Scientist: The target is a condensation domain-containing protein from Eubacteriales, possibly just one domain of it: MLKLWGKLIKHHKIIRDAVLDTALTDDSARTVRAALNDFALALDIARPIWLPKNEADLTRFIVTRFYPDQFMESVDFDWLEIEIIGDDRKKN

The starting design is a 93-residue minibinder: GLAREILRLSRELAAEYGTDPAARPSDPRFKEVLNIINSNASDEIIAVLRRAVDSDDPLFAFQAAYFLRQVAANREDFELAEYARRALEEYSQ

Predicted starting complex, target first:
Amino acid sequence: MLKLWGKLIKHHKIIRDAVLDTALTDDSARTVRAALNDFALALDIARPIWLPKNEADLTRFIVTRFYPDQFMESVDFDWLEIEIIGDDRKKN
Amino acid sequence: GLAREILRLSRELAAEYGTDPAARPSDPRFKEVLNIINSNASDEIIAVLRRAVDSDDPLFAFQAAYFLRQVAANREDFELAEYARRALEEYSQ
């Protein structure tokens, strides 16, 4: 199981957030990418476009960010941030 | 200042949660530290967090390492991120 924390940031503050538990497939980046629909529902936002930088950032920082230009509709936040806070194969 | 506040809140969070990540997101102290870090990723904050990671209190060190990884992500500092990752692995159960 992978525990994910999704945060909407506006003016450097967390304005809305959700924690989801999800089944880890083979790759944490693919698991997070697959969870974007669930975060969209939980946070009441559009699903962002996934970019290669999103995968790279998860590898380097365990957190990845989606900026307004990754959404097909205008958004009222500065970024969506998804962080891996629990991994049954690794403890963080 | 802000650095002292981060350390004080980090000690409180470490004492309450240890290395368990599951309950921290709902804690306003945890969100407050992240809000400070999101608006202030100064060299002073990095220095005090590094010092806390090197402390002899492993739960405080773990909490400080977590916040240092967030600073690293904000600054896109890969060396700092690796330092924080190693500390988190060392202090986690």

Where do they meet?

Colleague: Binder helices 2 and 3 lie against target strands bearing Trp5, Ile14 and Asp17. Helices 5 and 6 cover the target's Phe61, Ile62, Arg65, Glu81 and Glu83. All structures and outcomes here are computed, not measured. Each candidate is compared with the incumbent, the best design so far.

Scientist: What happens with Q70N in helix 5 and S92Q in helix 6?

Colleague: The pair is predicted to be harmless, and the starting design stays. The shorter Asn70 loses the hydrogen bond to target Glu81, while position 92 only grazes the target either way.

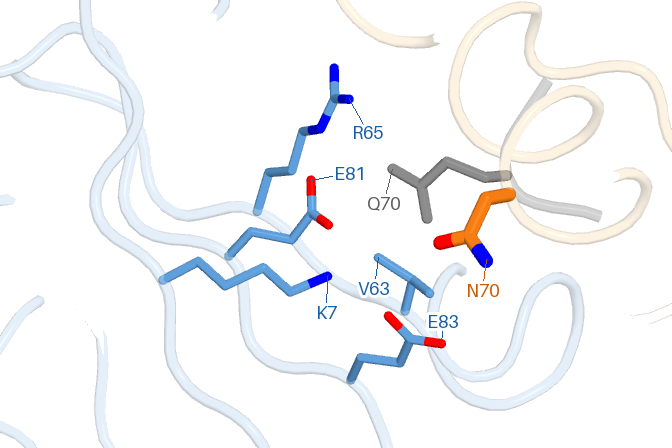
Q70N near target Arg65, Glu81 and Glu83, with the old side chain gray, the new one orange and target residues blue. The close-ups each come from a single predicted structure, whose polar contacts are dashed; the discussion ignores those that don't recur across predictions.

Scientist: And Q70Y with A73F, both in helix 5?

Colleague: This candidate scores far above the start and becomes the incumbent. Like the glutamine, Tyr70 hydrogen-bonds to target Glu81, but it also packs against it and bonds to Arg65. Ala73 touched only target Phe61, whereas Phe73 also reaches Asp57, Val63, Thr64 and Arg65. The rings probably fill unused space, though their contributions can't be separated.

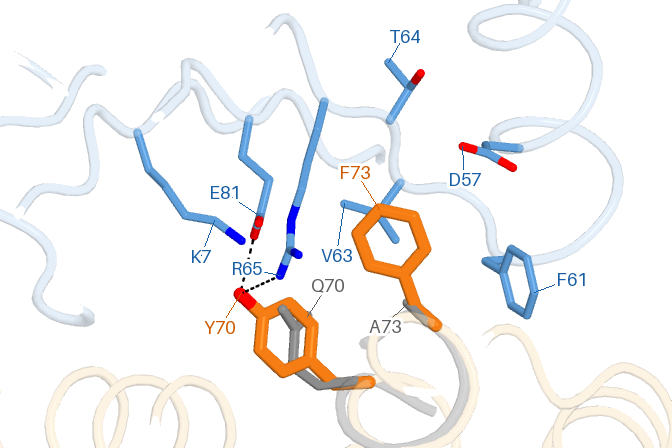
A73F and Q70Y with target Asp57, Phe61, Val63, Arg65 and Glu81.

Scientist: How about Y66H in helix 5 with F78D in helix 6?

Colleague: They are predicted to be very harmful. His66 keeps the hydrogen bond to target Glu83. Asp78 trades packing on target Arg60 and Phe61 for a salt bridge to Arg60, and binder Tyr70 loses its bond to Arg65. Either change could be responsible.

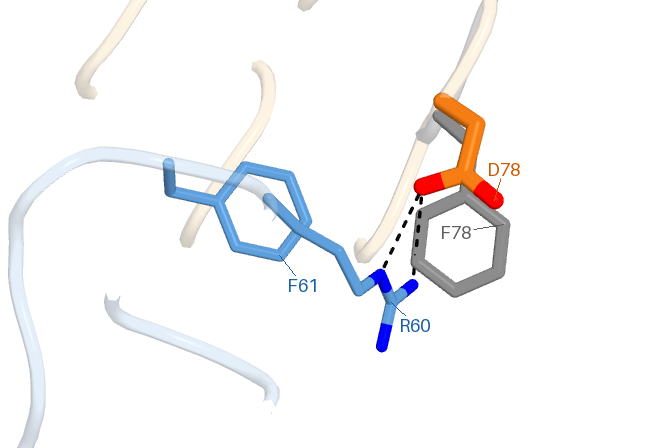
F78D beside target Arg60 and Phe61.

Scientist: What about K31R in helix 3 with R69H?

Colleague: The result is inferior by the score. Arg31 keeps the salt bridge to target Asp17 but leaves Trp5, and His69 still rests on target Phe61 and Ile62. Binder Leu34 loses target Ile14 and Tyr70 loses Arg65, so the cost may be spread out.

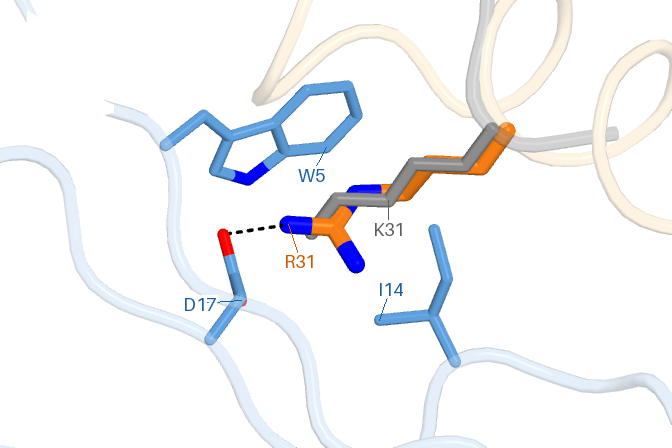
K31R with target Trp5, Ile14 and Asp17.

Scientist: N74E, in helix 5?

Colleague: It scores level with the incumbent, which stays. A hydrogen bond to target Arg65 becomes a salt bridge, but binder Asn38 loses its own bond to that arginine, perhaps offsetting any gain.

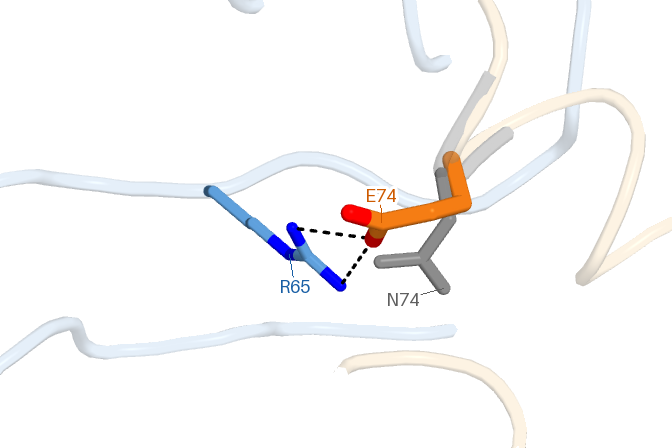
N74E beside target Arg65.

Scientist: What does F78E do alone?

Colleague: It is predicted to be harmless, without displacing the incumbent. Glu78 gives up target Phe61 but packs on Arg60 and pairs with its charge. So this position needs no ring, which casts suspicion on Y66H earlier, although the shorter aspartate might also have mattered.

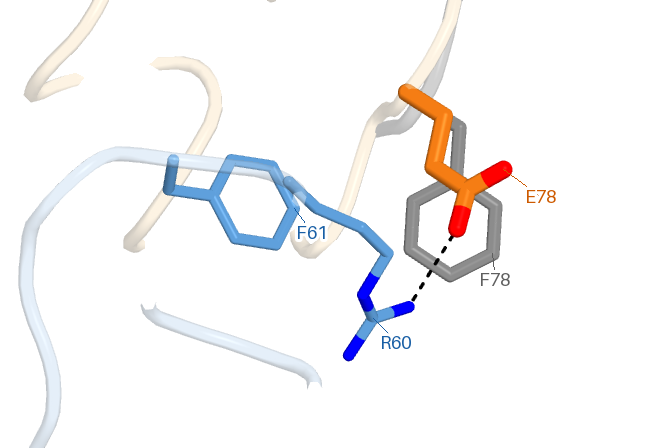
F78E with target Arg60 and Phe61.

Scientist: And R85I, in helix 6?

Colleague: That is superior by the score and is carried forward. Binder Arg85 had no stable contact, while the isoleucine packs on target Phe61 and Ile62. A branched hydrocarbon plausibly suits that nonpolar patch better than a flexible charge. Binder Arg69 also leaves Ile62 and regains a salt bridge to target Glu83.

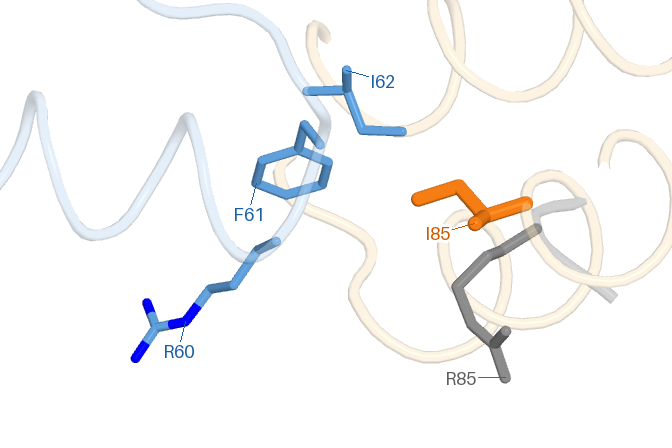
R85I near target Arg60, Phe61 and Ile62.

Scientist: What about E76D, in the loop between helices 5 and 6?

Colleague: The predicted effect is neutral, so it isn't kept. Glu76 only brushes target Lys53 and Phe61 in the incumbent. Asp76 sits near the like-charged target Asp57, with no apparent penalty.

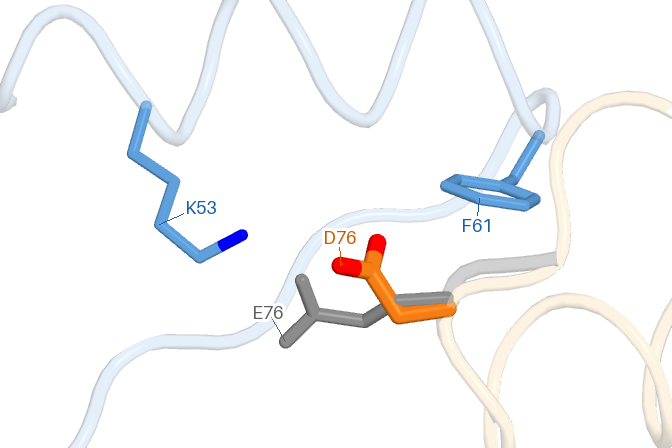
E76D near target Lys53 and Phe61.

Scientist: Suppose F30W and S39T in helix 3 come with I85Y?

Colleague: That candidate scores far below the incumbent. Trp30 loses the hold phenylalanine had on target Trp5, Thr39 keeps only a glancing contact with His12, and Tyr85 retains Ile62 but not Phe61. Packing thins in three places, and no single change can be blamed.

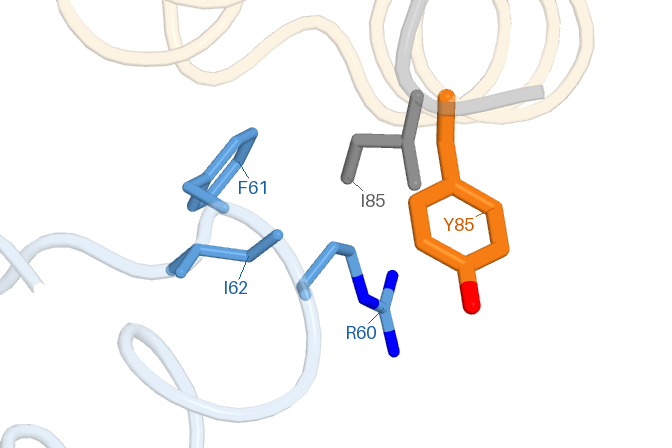
I85Y with target Arg60, Phe61 and Ile62.

Scientist: And N38W in helix 3, with Y66R and F67Y?

Colleague: Together they are predicted to be very harmful. Trp38 spreads across target Lys7, Ile9, His12, Ile14 and Trp79, but gives up the asparagine's hydrogen bonds to His12 and Arg65. Binder residues 31, 34 and 35 lose contacts too, suggesting that its bulk displaces the helix. Arg66 also loses the tyrosine's bond and packing with target Glu83, despite its opposite charge. Position 67 makes no lasting contact in either form.

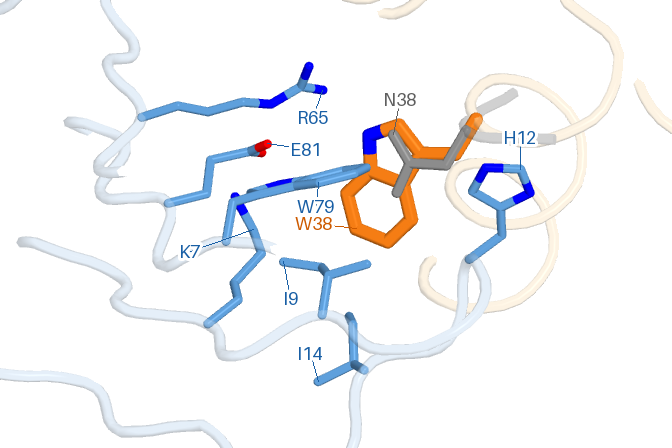
N38W among target Lys7, Ile9, His12, Ile14, Arg65 and Trp79.

Scientist: What do A22P and P25V in helix 2 do alongside F78P?

Colleague: They score above the incumbent and replace it. Pro22 packs on target Lys3, which alanine hardly reached. Val25 keeps the target's Trp5 and Ile85 but drops Val19, and Pro78 keeps Phe61 but drops Arg60. The contacts don't explain the gain well. Proline's rigid backbone might help, but no change is isolated.

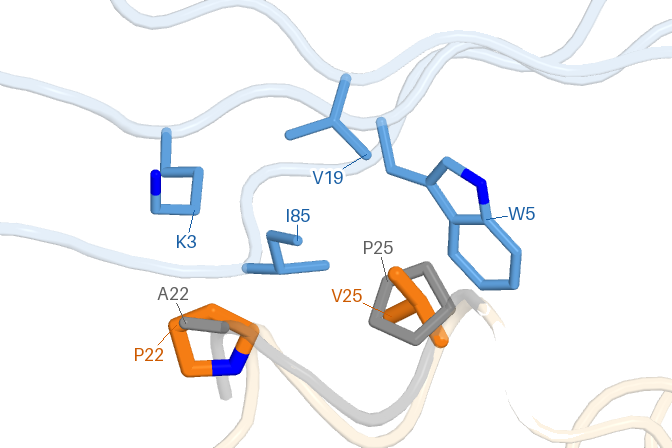
P25V and A22P with target Lys3, Trp5, Val19 and Ile85.

Scientist: A72Y, in helix 5?

Colleague: By the score it is far inferior. Tyrosine, like alanine, only skims target Phe61, so the contacts offer no explanation. The ring may crowd the binder's own helices.

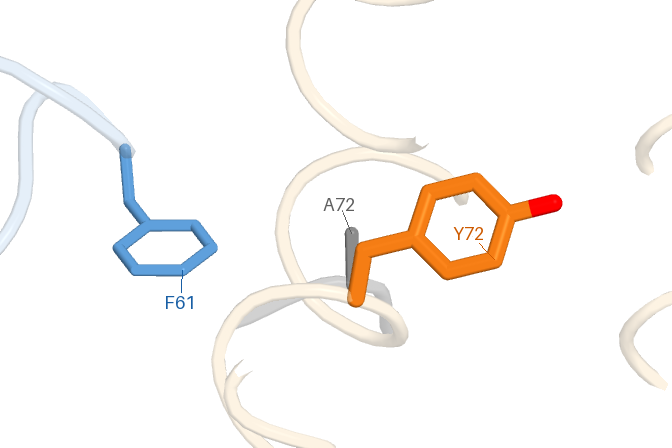
A72Y beside target Phe61.

Scientist: How does K31H fare with S39A and E76D?

Colleague: The three score about even with the incumbent, which stays. His31 still packs on target Trp5 and Ile14 but loses the salt bridge to Asp17. Ala39 touches target His12 as serine did, and Asp76 now pairs with Arg60 while lying near Asp57. The bridge to Asp17 looks dispensable in this combination.

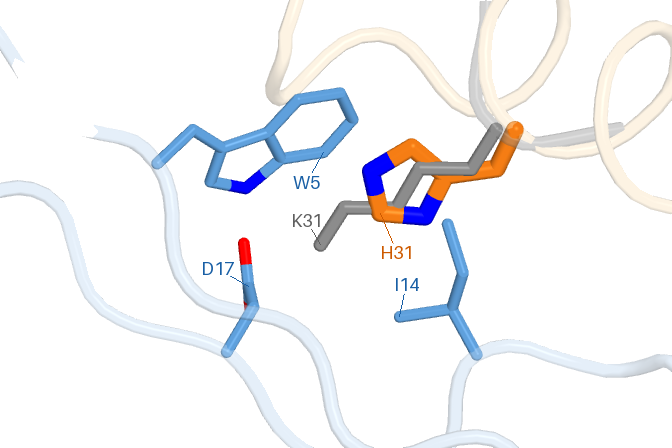
K31H with target Trp5, Ile14 and Asp17.

Scientist: What about L34Y and N35W in helix 3, plus F73I?

Colleague: This set is predicted to be harmful. Tyr34 leaves target Trp5 and reaches Ile9 and Glu81, bonding to the latter while binder Tyr70 switches to Glu83. Trp35 packs on target His12 and Lys13 but loses the hydrogen bond to Ile14's backbone. Ile73 covers less than phenylalanine, missing target Asp57, Thr64 and Glu81. Any of these could contribute.

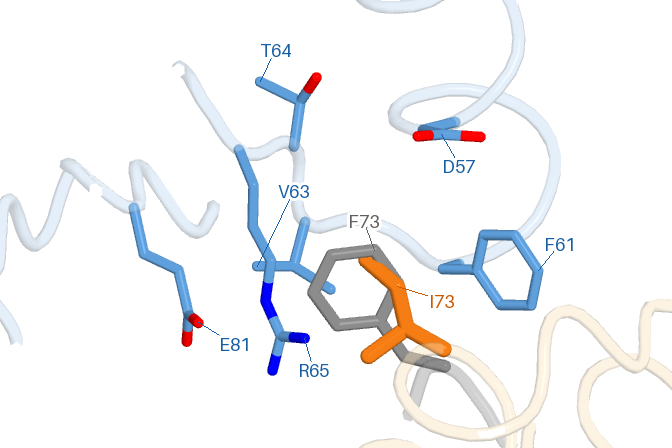
F73I with target Asp57, Phe61, Val63, Thr64, Arg65 and Glu81.

Scientist: And A15E in helix 1, with S39A and E76D?

Colleague: The combination is predicted to be harmless and isn't adopted. Position 15 stays off the interface, Ala39 preserves the contact with target His12, and Asp76 again lies near both Arg60 and Asp57.

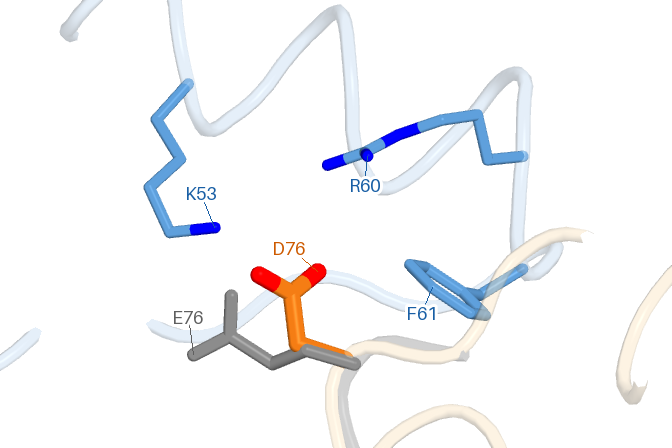
E76D with target Lys53, Arg60 and Phe61.

Scientist: What does E76D do alone on this incumbent?

Colleague: It ties by the score, and Glu76 stays. Attraction to target Arg60 and repulsion from Asp57 may cancel, or this loop may simply matter little.

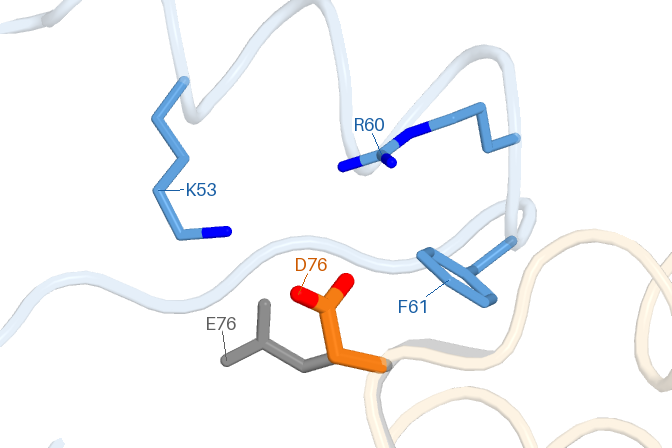
E76D near target Lys53, Arg60 and Phe61.

Scientist: And with just S39A added?

Colleague: S39A with E76D scores level too, leaving the incumbent in place. Asp76 has the same neighbours and Ala39 still meets target His12, so the serine's hydroxyl seems unnecessary.

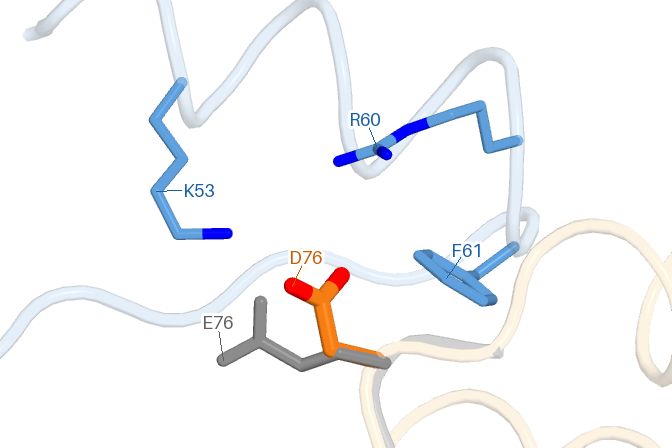
E76D shown against target Lys53, Arg60 and Phe61.

Scientist: What about F30H?

Colleague: It is predicted to be harmless, though Phe30 is retained. Histidine packs on target Trp5 as phenylalanine does, suggesting that either single ring fits.

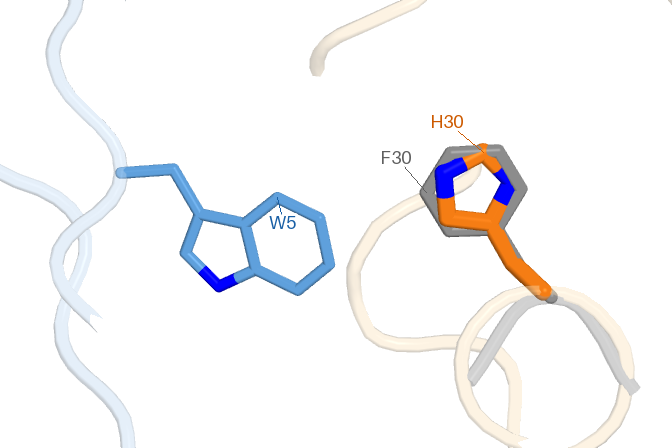
F30H against target Trp5.

Scientist: And R4E in helix 1, with S39A?

Colleague: That pair scores about the same as the incumbent and isn't kept. The charge reversal lies away from the interface, and Ala39 again rests on target His12.

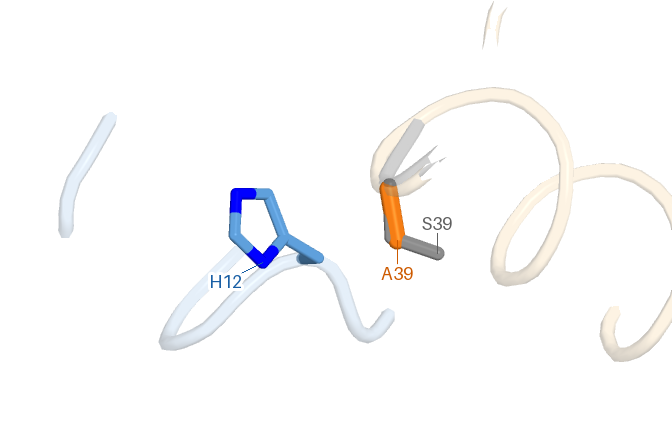
S39A beside target His12.

Scientist: Which design is best overall?

Colleague: The one carrying A22P, P25V, Q70Y, A73F, F78P and R85I, which scores far above the start and has a confidently predicted interface: GLAREILRLSRELAAEYGTDPPARVSDPRFKEVLNIINSNASDEIIAVLRRAVDSDDPLFAFQAAYFLRYVAFNREDPELAEYAIRALEEYSQ

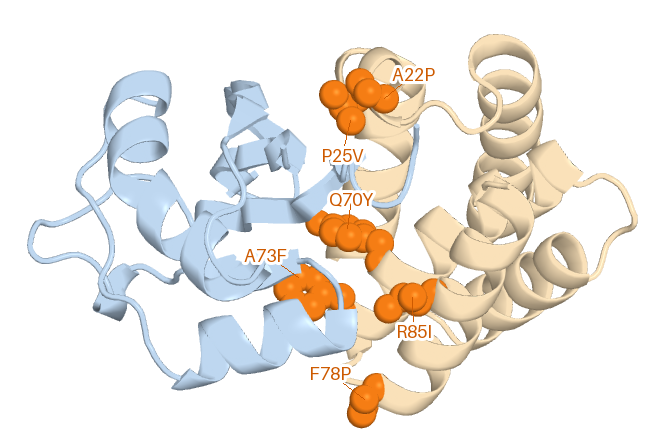
The final complex, with the target pale blue, the binder pale orange and side chains that differ from the start as orange spheres.

Scientist: So what does this target want from a binder?

Colleague: The predictions favor covering the target surface from Phe61 to Arg65, along with Glu81 and Glu83. The binder's aromatic pair, Tyr70 and Phe73, does much of that, and a branched nonpolar residue at 85 extends the cover to target Ile62. Binder Tyr66 and Arg69 serve target Glu83 and are best retained, though neither is changed alone.

Along helix 3, they favor a single ring at 30 and packing from Lys31 and Leu34 around target Trp5 and Ile14. Asn35 and Asn38 supply hydrogen bonds, and serine or alanine suffices at 39. Pro22, Val25 and Pro78 are favored as a group.

Avoid tyrosine at binder position 72, and be wary of larger residues at 30, 34, 35, 38 and 85, which appear only in combinations that score lower. New salt bridges from 74, 76 or 78 bring no predicted gain.